Side-chain substitutions in a minibinder against a bacterial FAD-binding protein

The starting design was a helical minibinder of 71 residues, modelled with its second and third helices lying against the strands and loops of a bacterial FAD-binding FR-type domain-containing protein. All structures and outcomes here were computed, and none was verified by experiment.

Target sequence: MSSAAAAGNPWANPYLIQSATIVEKIREAEDIDTYRLRFVDEQVRRSYRFAAGQFNMVYLFGVGEVAISIVSDPDEPESLDHTIRVVGRVTKAIADLKPGDVLGIRGPFPERSSAQARGTLHEGF

Starting binder: PEAFLRELDNLDISAFTPDERAQFFQARGAFRGLVRWLKEHGSLSEEQMRAYRALENFLKNVIRIIRARNQ

The predicted pose of the binder on its target:
Amino acid sequence: MSSAAAAGNPWANPYLIQSATIVEKIREAEDIDTYRLRFVDEQVRRSYRFAAGQFNMVYLFGVGEVAISIVSDPDEPESLDHTIRVVGRVTKAIADLKPGDVLGIRGPFPERSSAQARGTLHEGF
Amino acid sequence: PEAFLRELDNLDISAFTPDERAQFFQARGAFRGLVRWLKEHGSLSEEQMRAYRALENFLKNVIRIIRARNQ
Repeated sequence: MSSAAAAGNPWANPYLIQSATIVEKIREAEDIDTYRLRFVDEQVRRSYRFAAGQFNMVYLFGVGEVAISIVSDPDEPESLDHTIRVVGRVTKAIADLKPGDVLGIRGPFPERSSAQARGTLHEGF
Repeated sequence: PEAFLRELDNLDISAFTPDERAQFFQARGAFRGLVRWLKEHGSLSEEQMRAYRALENFLKNVIRIIRARNQ
């Protein structure tokens, strides 16, 4: 990674939280929604990159975080989508959010083992 | 916005978890940057205005949460 990418670039340090706005919330099924996110910072939007199979920690201020796979196209990295199933306290609180609300994103992190679940291992699904 | 930023700067964040503190600092910094841009350039783009509103809303919610914790 370049030194310019490291100077505040979130994928250069995936443990830094970056704010993202919910642009769209798409109902996929009962208790399952896709959150289309957009980082609030332009440089973060241009610089953020991920690979298929990676996940983010999706953070809700004052509540907690959950590990959720990235489901959007890595070849279009300015579009960041997470599909989240309501299964616990954090995912239930996320489900109360609306377009215009803000989530925190840490990541991306390497693909987690798929042995623990069909599809996604995270609390949301 | 200047009075709101002063309120944010004076917020007692001693009880924030590390994650709460990290997101608060990032959001406050991004919001302050938009306020500075507006002062310097006279206007915000549509995308900047959306970010401004989202960050303002989020930061107001942070204040409500902290005040509720202190009661």

From helix 2, the binder's D19, E20, A22, Q23 and Q26 covered the region around target I17, Q18, S19 and Y59. Helix 3 ran from target R38 and R45, past T21, V40 and V102, to F61, a loop residue surrounded by several binder side chains. Each mutant was built on, and compared with, the best design so far, called the reference.

1. F24I replaced a helix 2 phenylalanine that only grazed target F61. With isoleucine swapped in, the design ended up a much weaker binder in the prediction. It could not be placed reliably on the target. So marginal a contact hardly explained this, and the ring may instead have supported the binder's own fold.

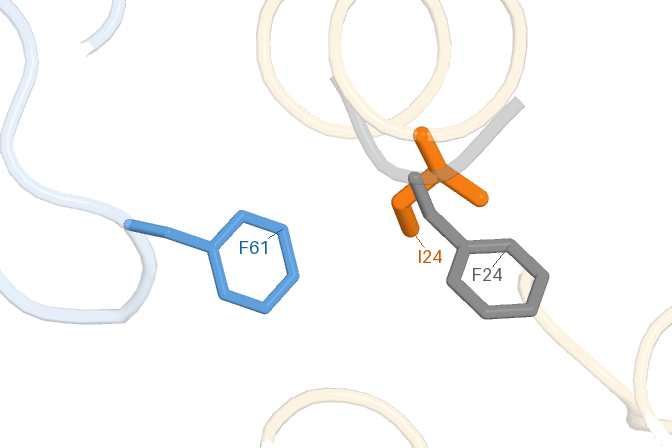
F24I beside target F61, with the old side chain in gray, the new one in orange and the target in blue. Each close-up shows one of several predicted models, with close polar atoms joined by dashes; only those that persist from model to model count as bonds in the text.

2. R69D reversed a charge near the end of helix 3, where arginine had brushed target G62. Predicted binding went down, and the binding geometry became uncertain. Perhaps aspartate, a poor helix former, was unwelcome at the helix's partially negative end.

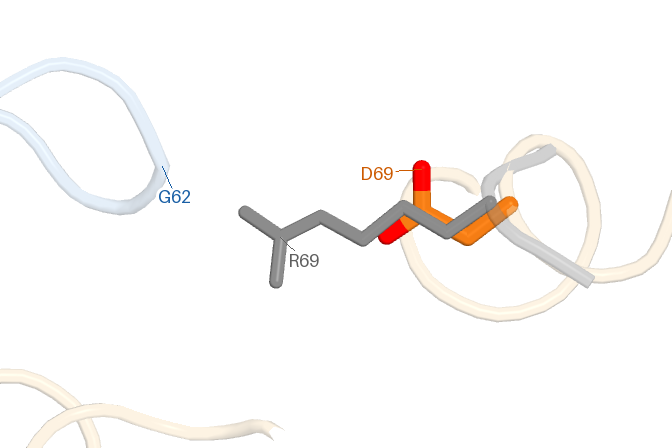
R69D near target G62.

3. D19Y and Q26W put two aromatics on helix 2. D19 had touched target I17 and Y59 and formed a salt bridge with R106, close to the like-charged E65, while Q26 had hydrogen-bonded to target Q18 and S19. Introduced into the reference, the pair severely impaired modelled binding. No dependable arrangement emerged, and lost polar bonds or added bulk at either site could have been responsible.

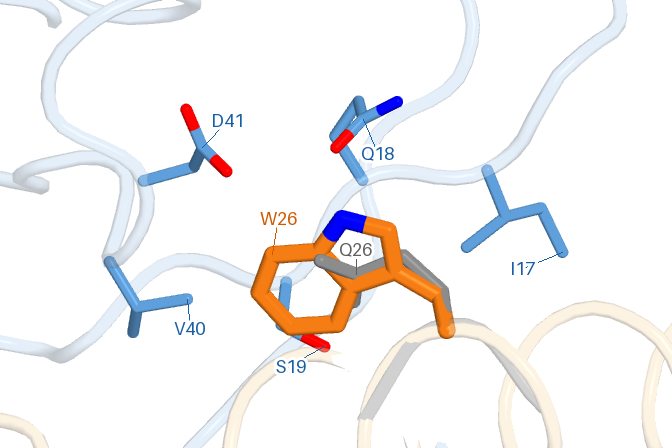
Q26W overlaid on the reference pose, near target I17, Q18 and S19.

4. A54L enlarged an alanine resting on target T21, and V62E replaced a valine lying against target F61. The binder bearing both was predicted to stick far worse than the reference. It found no clear placement. Crowding by leucine and a charge against the aromatic ring were both plausible causes.

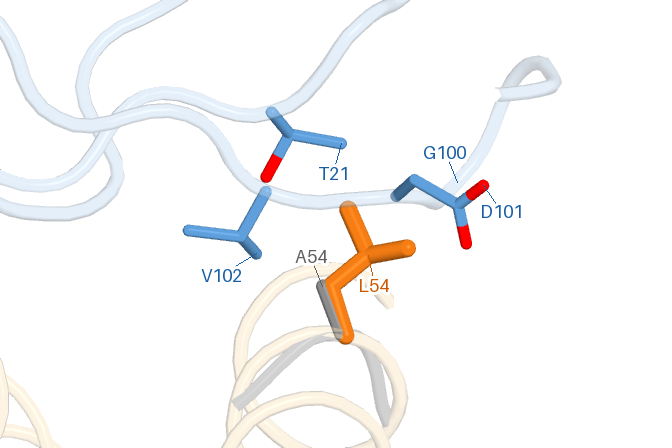
A54L overlaid on the reference pose, near target T21 and V102.

5. D19E lengthened the acid paired with target R106, while E20R replaced a glutamate that touched target F61 and made a backbone hydrogen bond to Y59. This form was computed to grip the target much less tightly. Its position was unresolved, and the comparison could not separate a strained salt bridge from the effect of charge reversal.

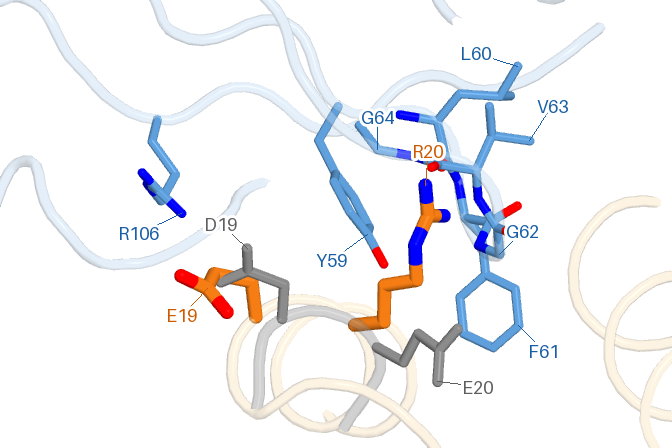
D19E and E20R overlaid on the reference pose, near target Y59, F61 and R106.

6. Q23D shortened and charged a side chain nestled against target I17 and Y59. In the model, the target found this mutant a far looser partner. No trustworthy complex formed, probably because it was costly to strip water from a carboxylate beside those largely nonpolar side chains.

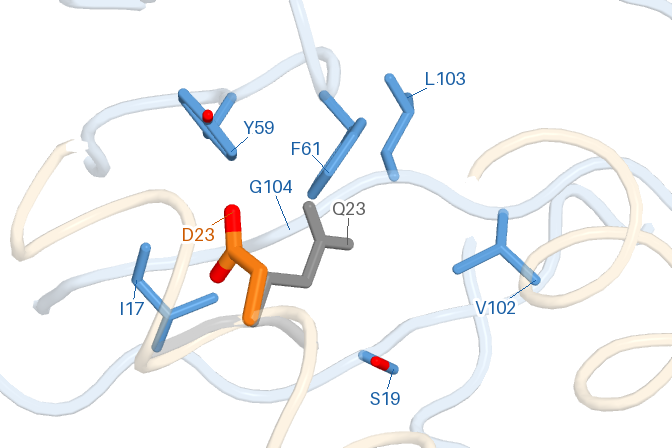
Q23D overlaid on the reference pose, among target I17, S19 and Y59.

7. E20R now came alone, replacing the glutamate next to target Y59 and F61. That swap left a much weaker predicted binder, with no settled pose. Arginine was therefore damaging even without D19E. Since a backbone hydrogen bond needs no particular side chain, charge or size was the likelier problem.

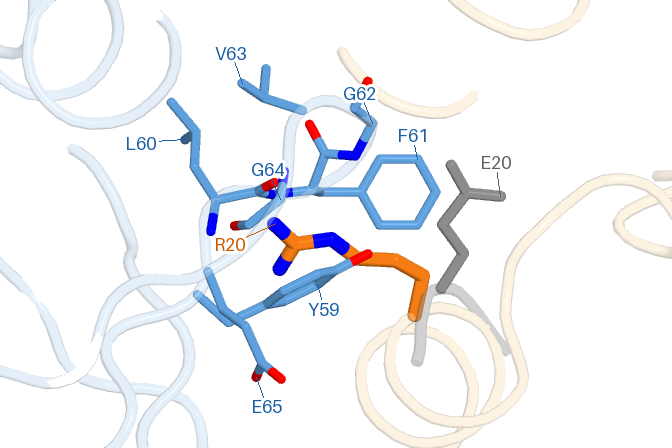
E20R overlaid on the reference pose, beside target Y59, F61 and G62.

8. Q23H put an imidazole ring where glutamine had met target I17 and Y59. Computed binding rose sharply, and this mutant became the reference. Histidine kept both contacts and added a hydrogen bond to target S19, while binder E47 gained packing against target R38. A compact ring with polar nitrogens apparently suited a site offering both nonpolar surface and a hydroxyl.

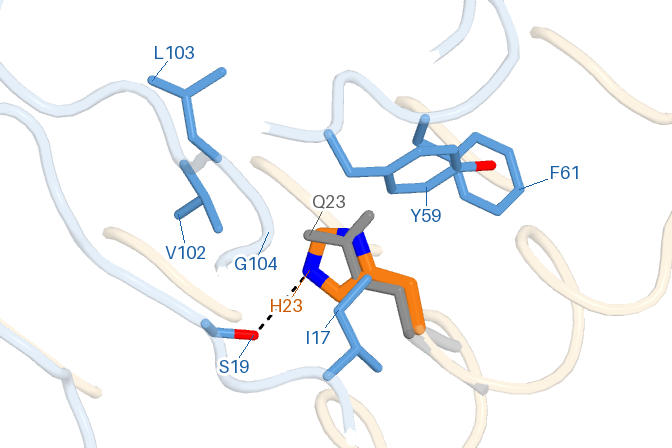
Q23H among target I17, S19 and Y59.

9. H23I exchanged that histidine, bonded to target S19, for a branched hydrocarbon. The substitution greatly impaired predicted binding. Isoleucine touched target I17, S19, Y59 and F61, but the hydrogen bond was gone and the binder shifted. Binder E20 also lost its bond to target Y59, and binder Q26 and E47 lost some packing. Nonpolar contact seemed a poor replacement for a directional bond.

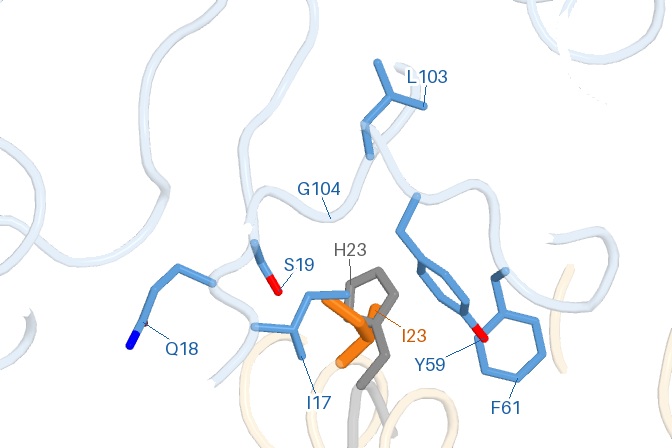
H23I among target I17, S19, Y59 and F61.

10. V62P placed proline in helix 3, where valine had leaned on target F61. This binder was expected to stick far less well than the reference. The model could not position it with confidence. Proline lacks the backbone hydrogen that a helix needs, so it probably distorted this segment.

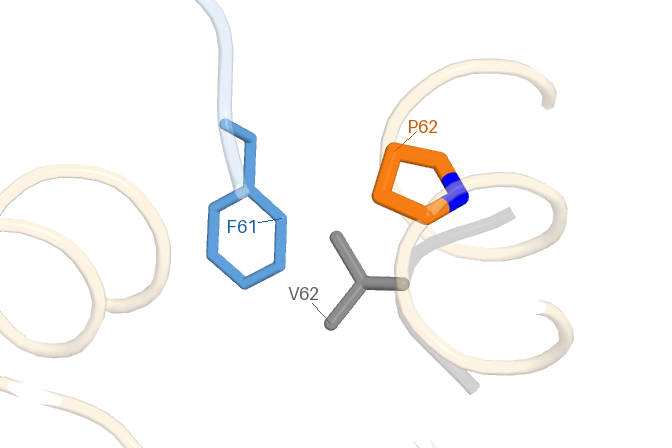
V62P overlaid on the reference pose, beside target F61.

11. F16L changed a binder loop residue whose ring met target F61. The leucine form gripped less tightly in the prediction. It still reached F61, as binder H23 now did, and binder E20 gained a hydrogen bond to the backbone of target G62. These contacts did not explain the decline, though ring against ring may have been the better fit.

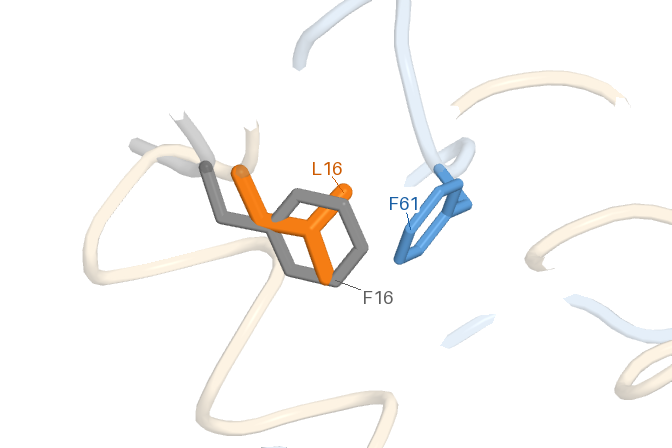
F16L beside target F61.

12. Q26N shortened the amide bonded to target Q18 and S19, and N61M replaced a helix 3 asparagine that had no consistent target contact. With both built in, the target met a tighter predicted partner, which became the reference. N26 hydrogen-bonded to target Q18 and S19 and to the backbone of I17 and S19. Binder M61 settled against target F61, and H23 gained contact with target L103. Better polar geometry, extra nonpolar cover, or both could have accounted for the gain.

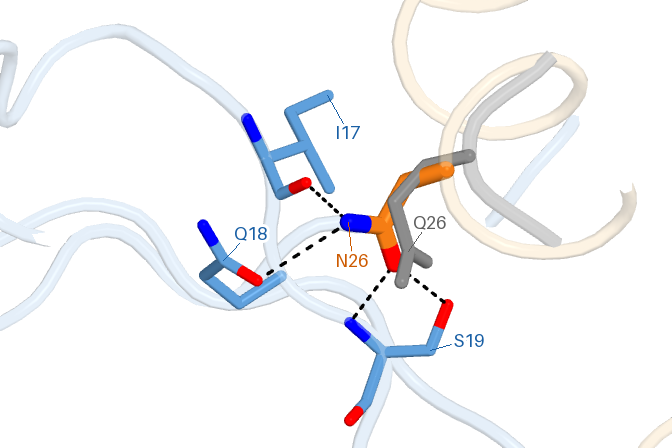
Q26N alongside target I17, Q18 and S19.

13. H23Y enlarged the ring bonded to target S19 amid I17, Y59, L103 and G104, while E47F removed the acid bridging target R38 and R45. With these swaps, the binder came out far weaker in the model. Tyrosine traded the S19 bond for bonds to the backbone of target L103 and G104, and F47 lay against target R38 and V40. Binder E20 and A22 lost contacts. Either the missing salt bridges or the larger ring might have outweighed the new bonds.

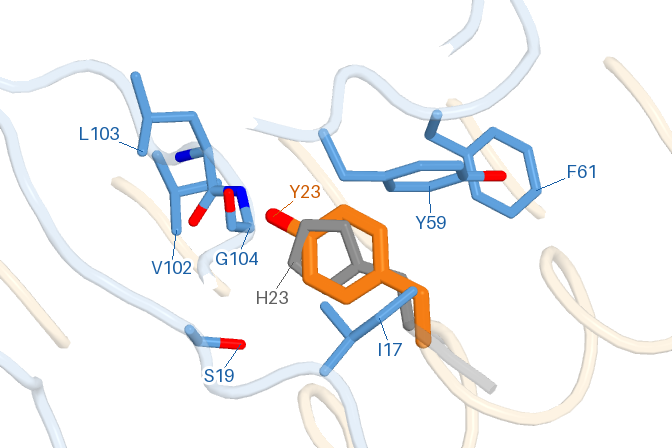
H23Y among target S19, Y59, L103 and G104.

14. H23K put a flexible, positive chain in place of the ring bonded to target S19, and L55W enlarged the leucine touching target V40. Predicted binding fell steeply, leaving no credible pose. A partly buried charge or an oversized indole could each have disrupted the fit.

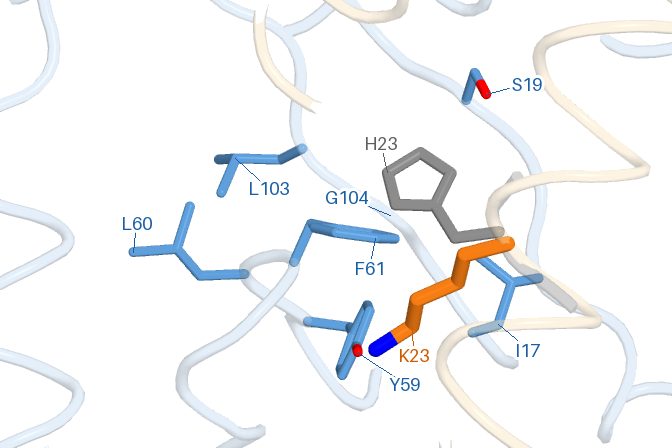
H23K overlaid on the reference pose, among target I17, S19 and Y59.

15. A27W enlarged a helix 2 alanine that scarcely reached target S19, and E47T replaced the partner of target R38 and R45. Together they badly impaired computed binding. The binder's placement was uncertain, so crowding near S19 and the loss of charge pairing both remained possible explanations.

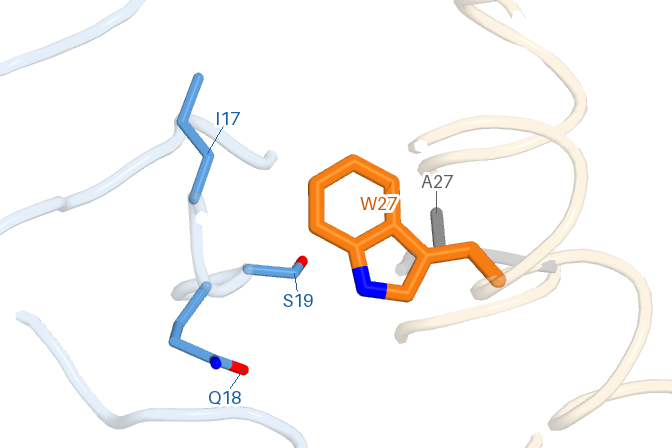
A27W near target I17, Q18 and S19.

16. E47I put a hydrocarbon in place of the acid between target R38 and R45, while F58Y added a hydroxyl to the ring contacting target F61 and V102. The binder carrying both was predicted to hold far worse than the reference. I47 only skimmed target R45. Y58 kept both neighbours, but binder M61 lost target F61 and E20 lost target G62. The vanished salt bridges were a likely cause, although the hydroxyl could have contributed.

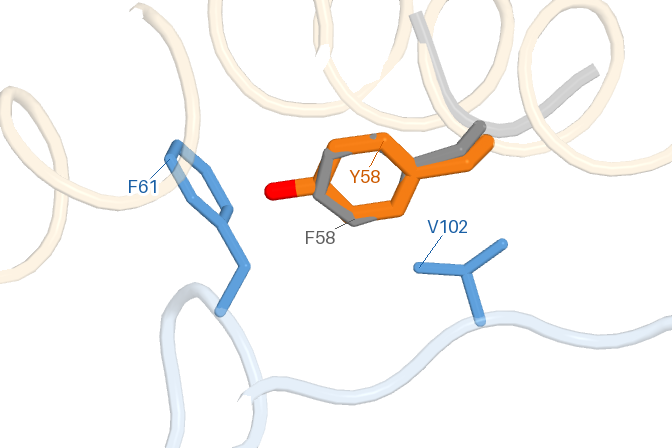
F58Y beside target F61 and V102.

17. A54Y introduced a large ring where a methyl group had met target T21. This form had a much looser modelled grip and no well-defined seat on the target. Together with the earlier mutant containing A54L, it suggested that helix 3 passed too close to the strand to admit bulk.

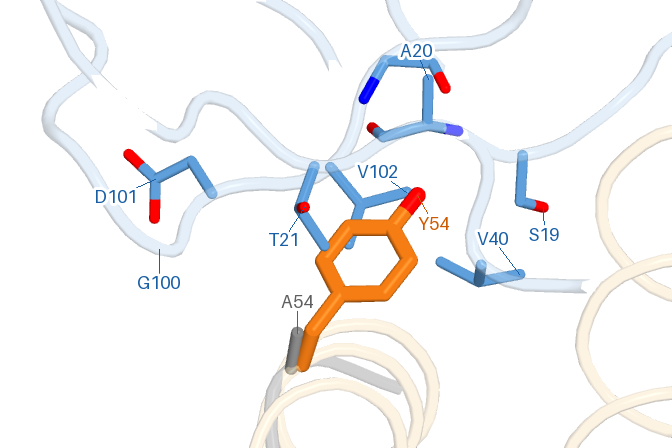
A54Y overlaid on the reference pose, near target T21, V40 and V102.

18. F58L trimmed the side chain spanning target F61 and V102. The target was predicted to find this binder a far looser partner. Leucine reached only V102. On helix 2, D19 lost its salt bridge to target R106, and E20 and H23 lost contact with target G62 and L103, respectively. The phenyl ring thus seemed to help seat both helices.

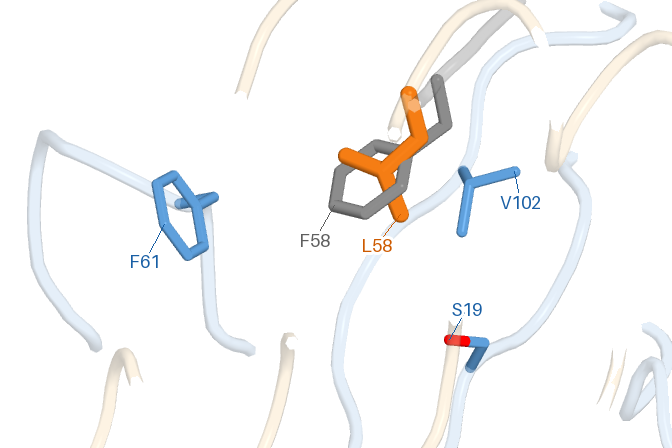
F58L beside target F61 and V102.

19. D19Y replaced the acid paired with target R106, and N26V removed the amide bonded to target I17, Q18 and S19. Swapping in both gave a much weaker predicted binder, whose orientation was unclear. Neither new side chain could reproduce the old polar interactions, so either might have been responsible.

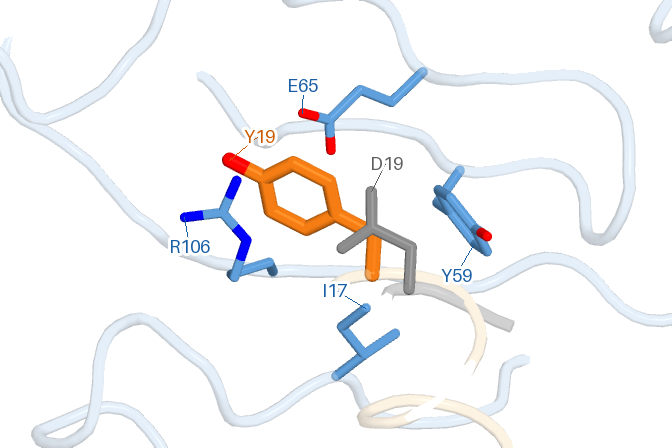
D19Y near target Y59, E65 and R106.

The best design overall was mutant 12, carrying Q23H, Q26N and N61M. Its interface was modelled with confidence, and its predicted binding was far better than that of the starting design.

Final binder: PEAFLRELDNLDISAFTPDERAHFFNARGAFRGLVRWLKEHGSLSEEQMRAYRALENFLKMVIRIIRARNQ

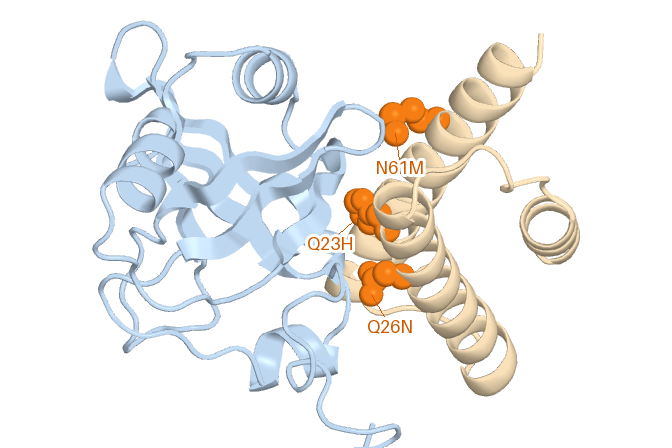
The final complex, with the target in pale blue, the binder in pale orange and the side chains changed by Q23H, Q26N and N61M as orange spheres.

On helix 2, the predictions favored compact polar side chains facing target I17, Q18 and S19. Histidine at binder position 23, which combined packing with a hydrogen bond, had the clearest support. Asparagine at 26 was favored together with methionine at 61 on helix 3, though their contributions were never separated.

Around target F61, the predictions favored a nonpolar enclosure, with phenylalanine preferred to leucine at binder positions 16 and especially 58, and with M61, V62 and I65 alongside. They also favored keeping binder E20, F24 and R69, and a small residue at 54. The binder acids D19 and E47 paired with target arginines and appeared worth retaining, although they were only changed in double mutants. The choices to avoid, on these predictions, were aspartate or isoleucine at 23, arginine at 20, a bulky ring at 54 and proline at 62.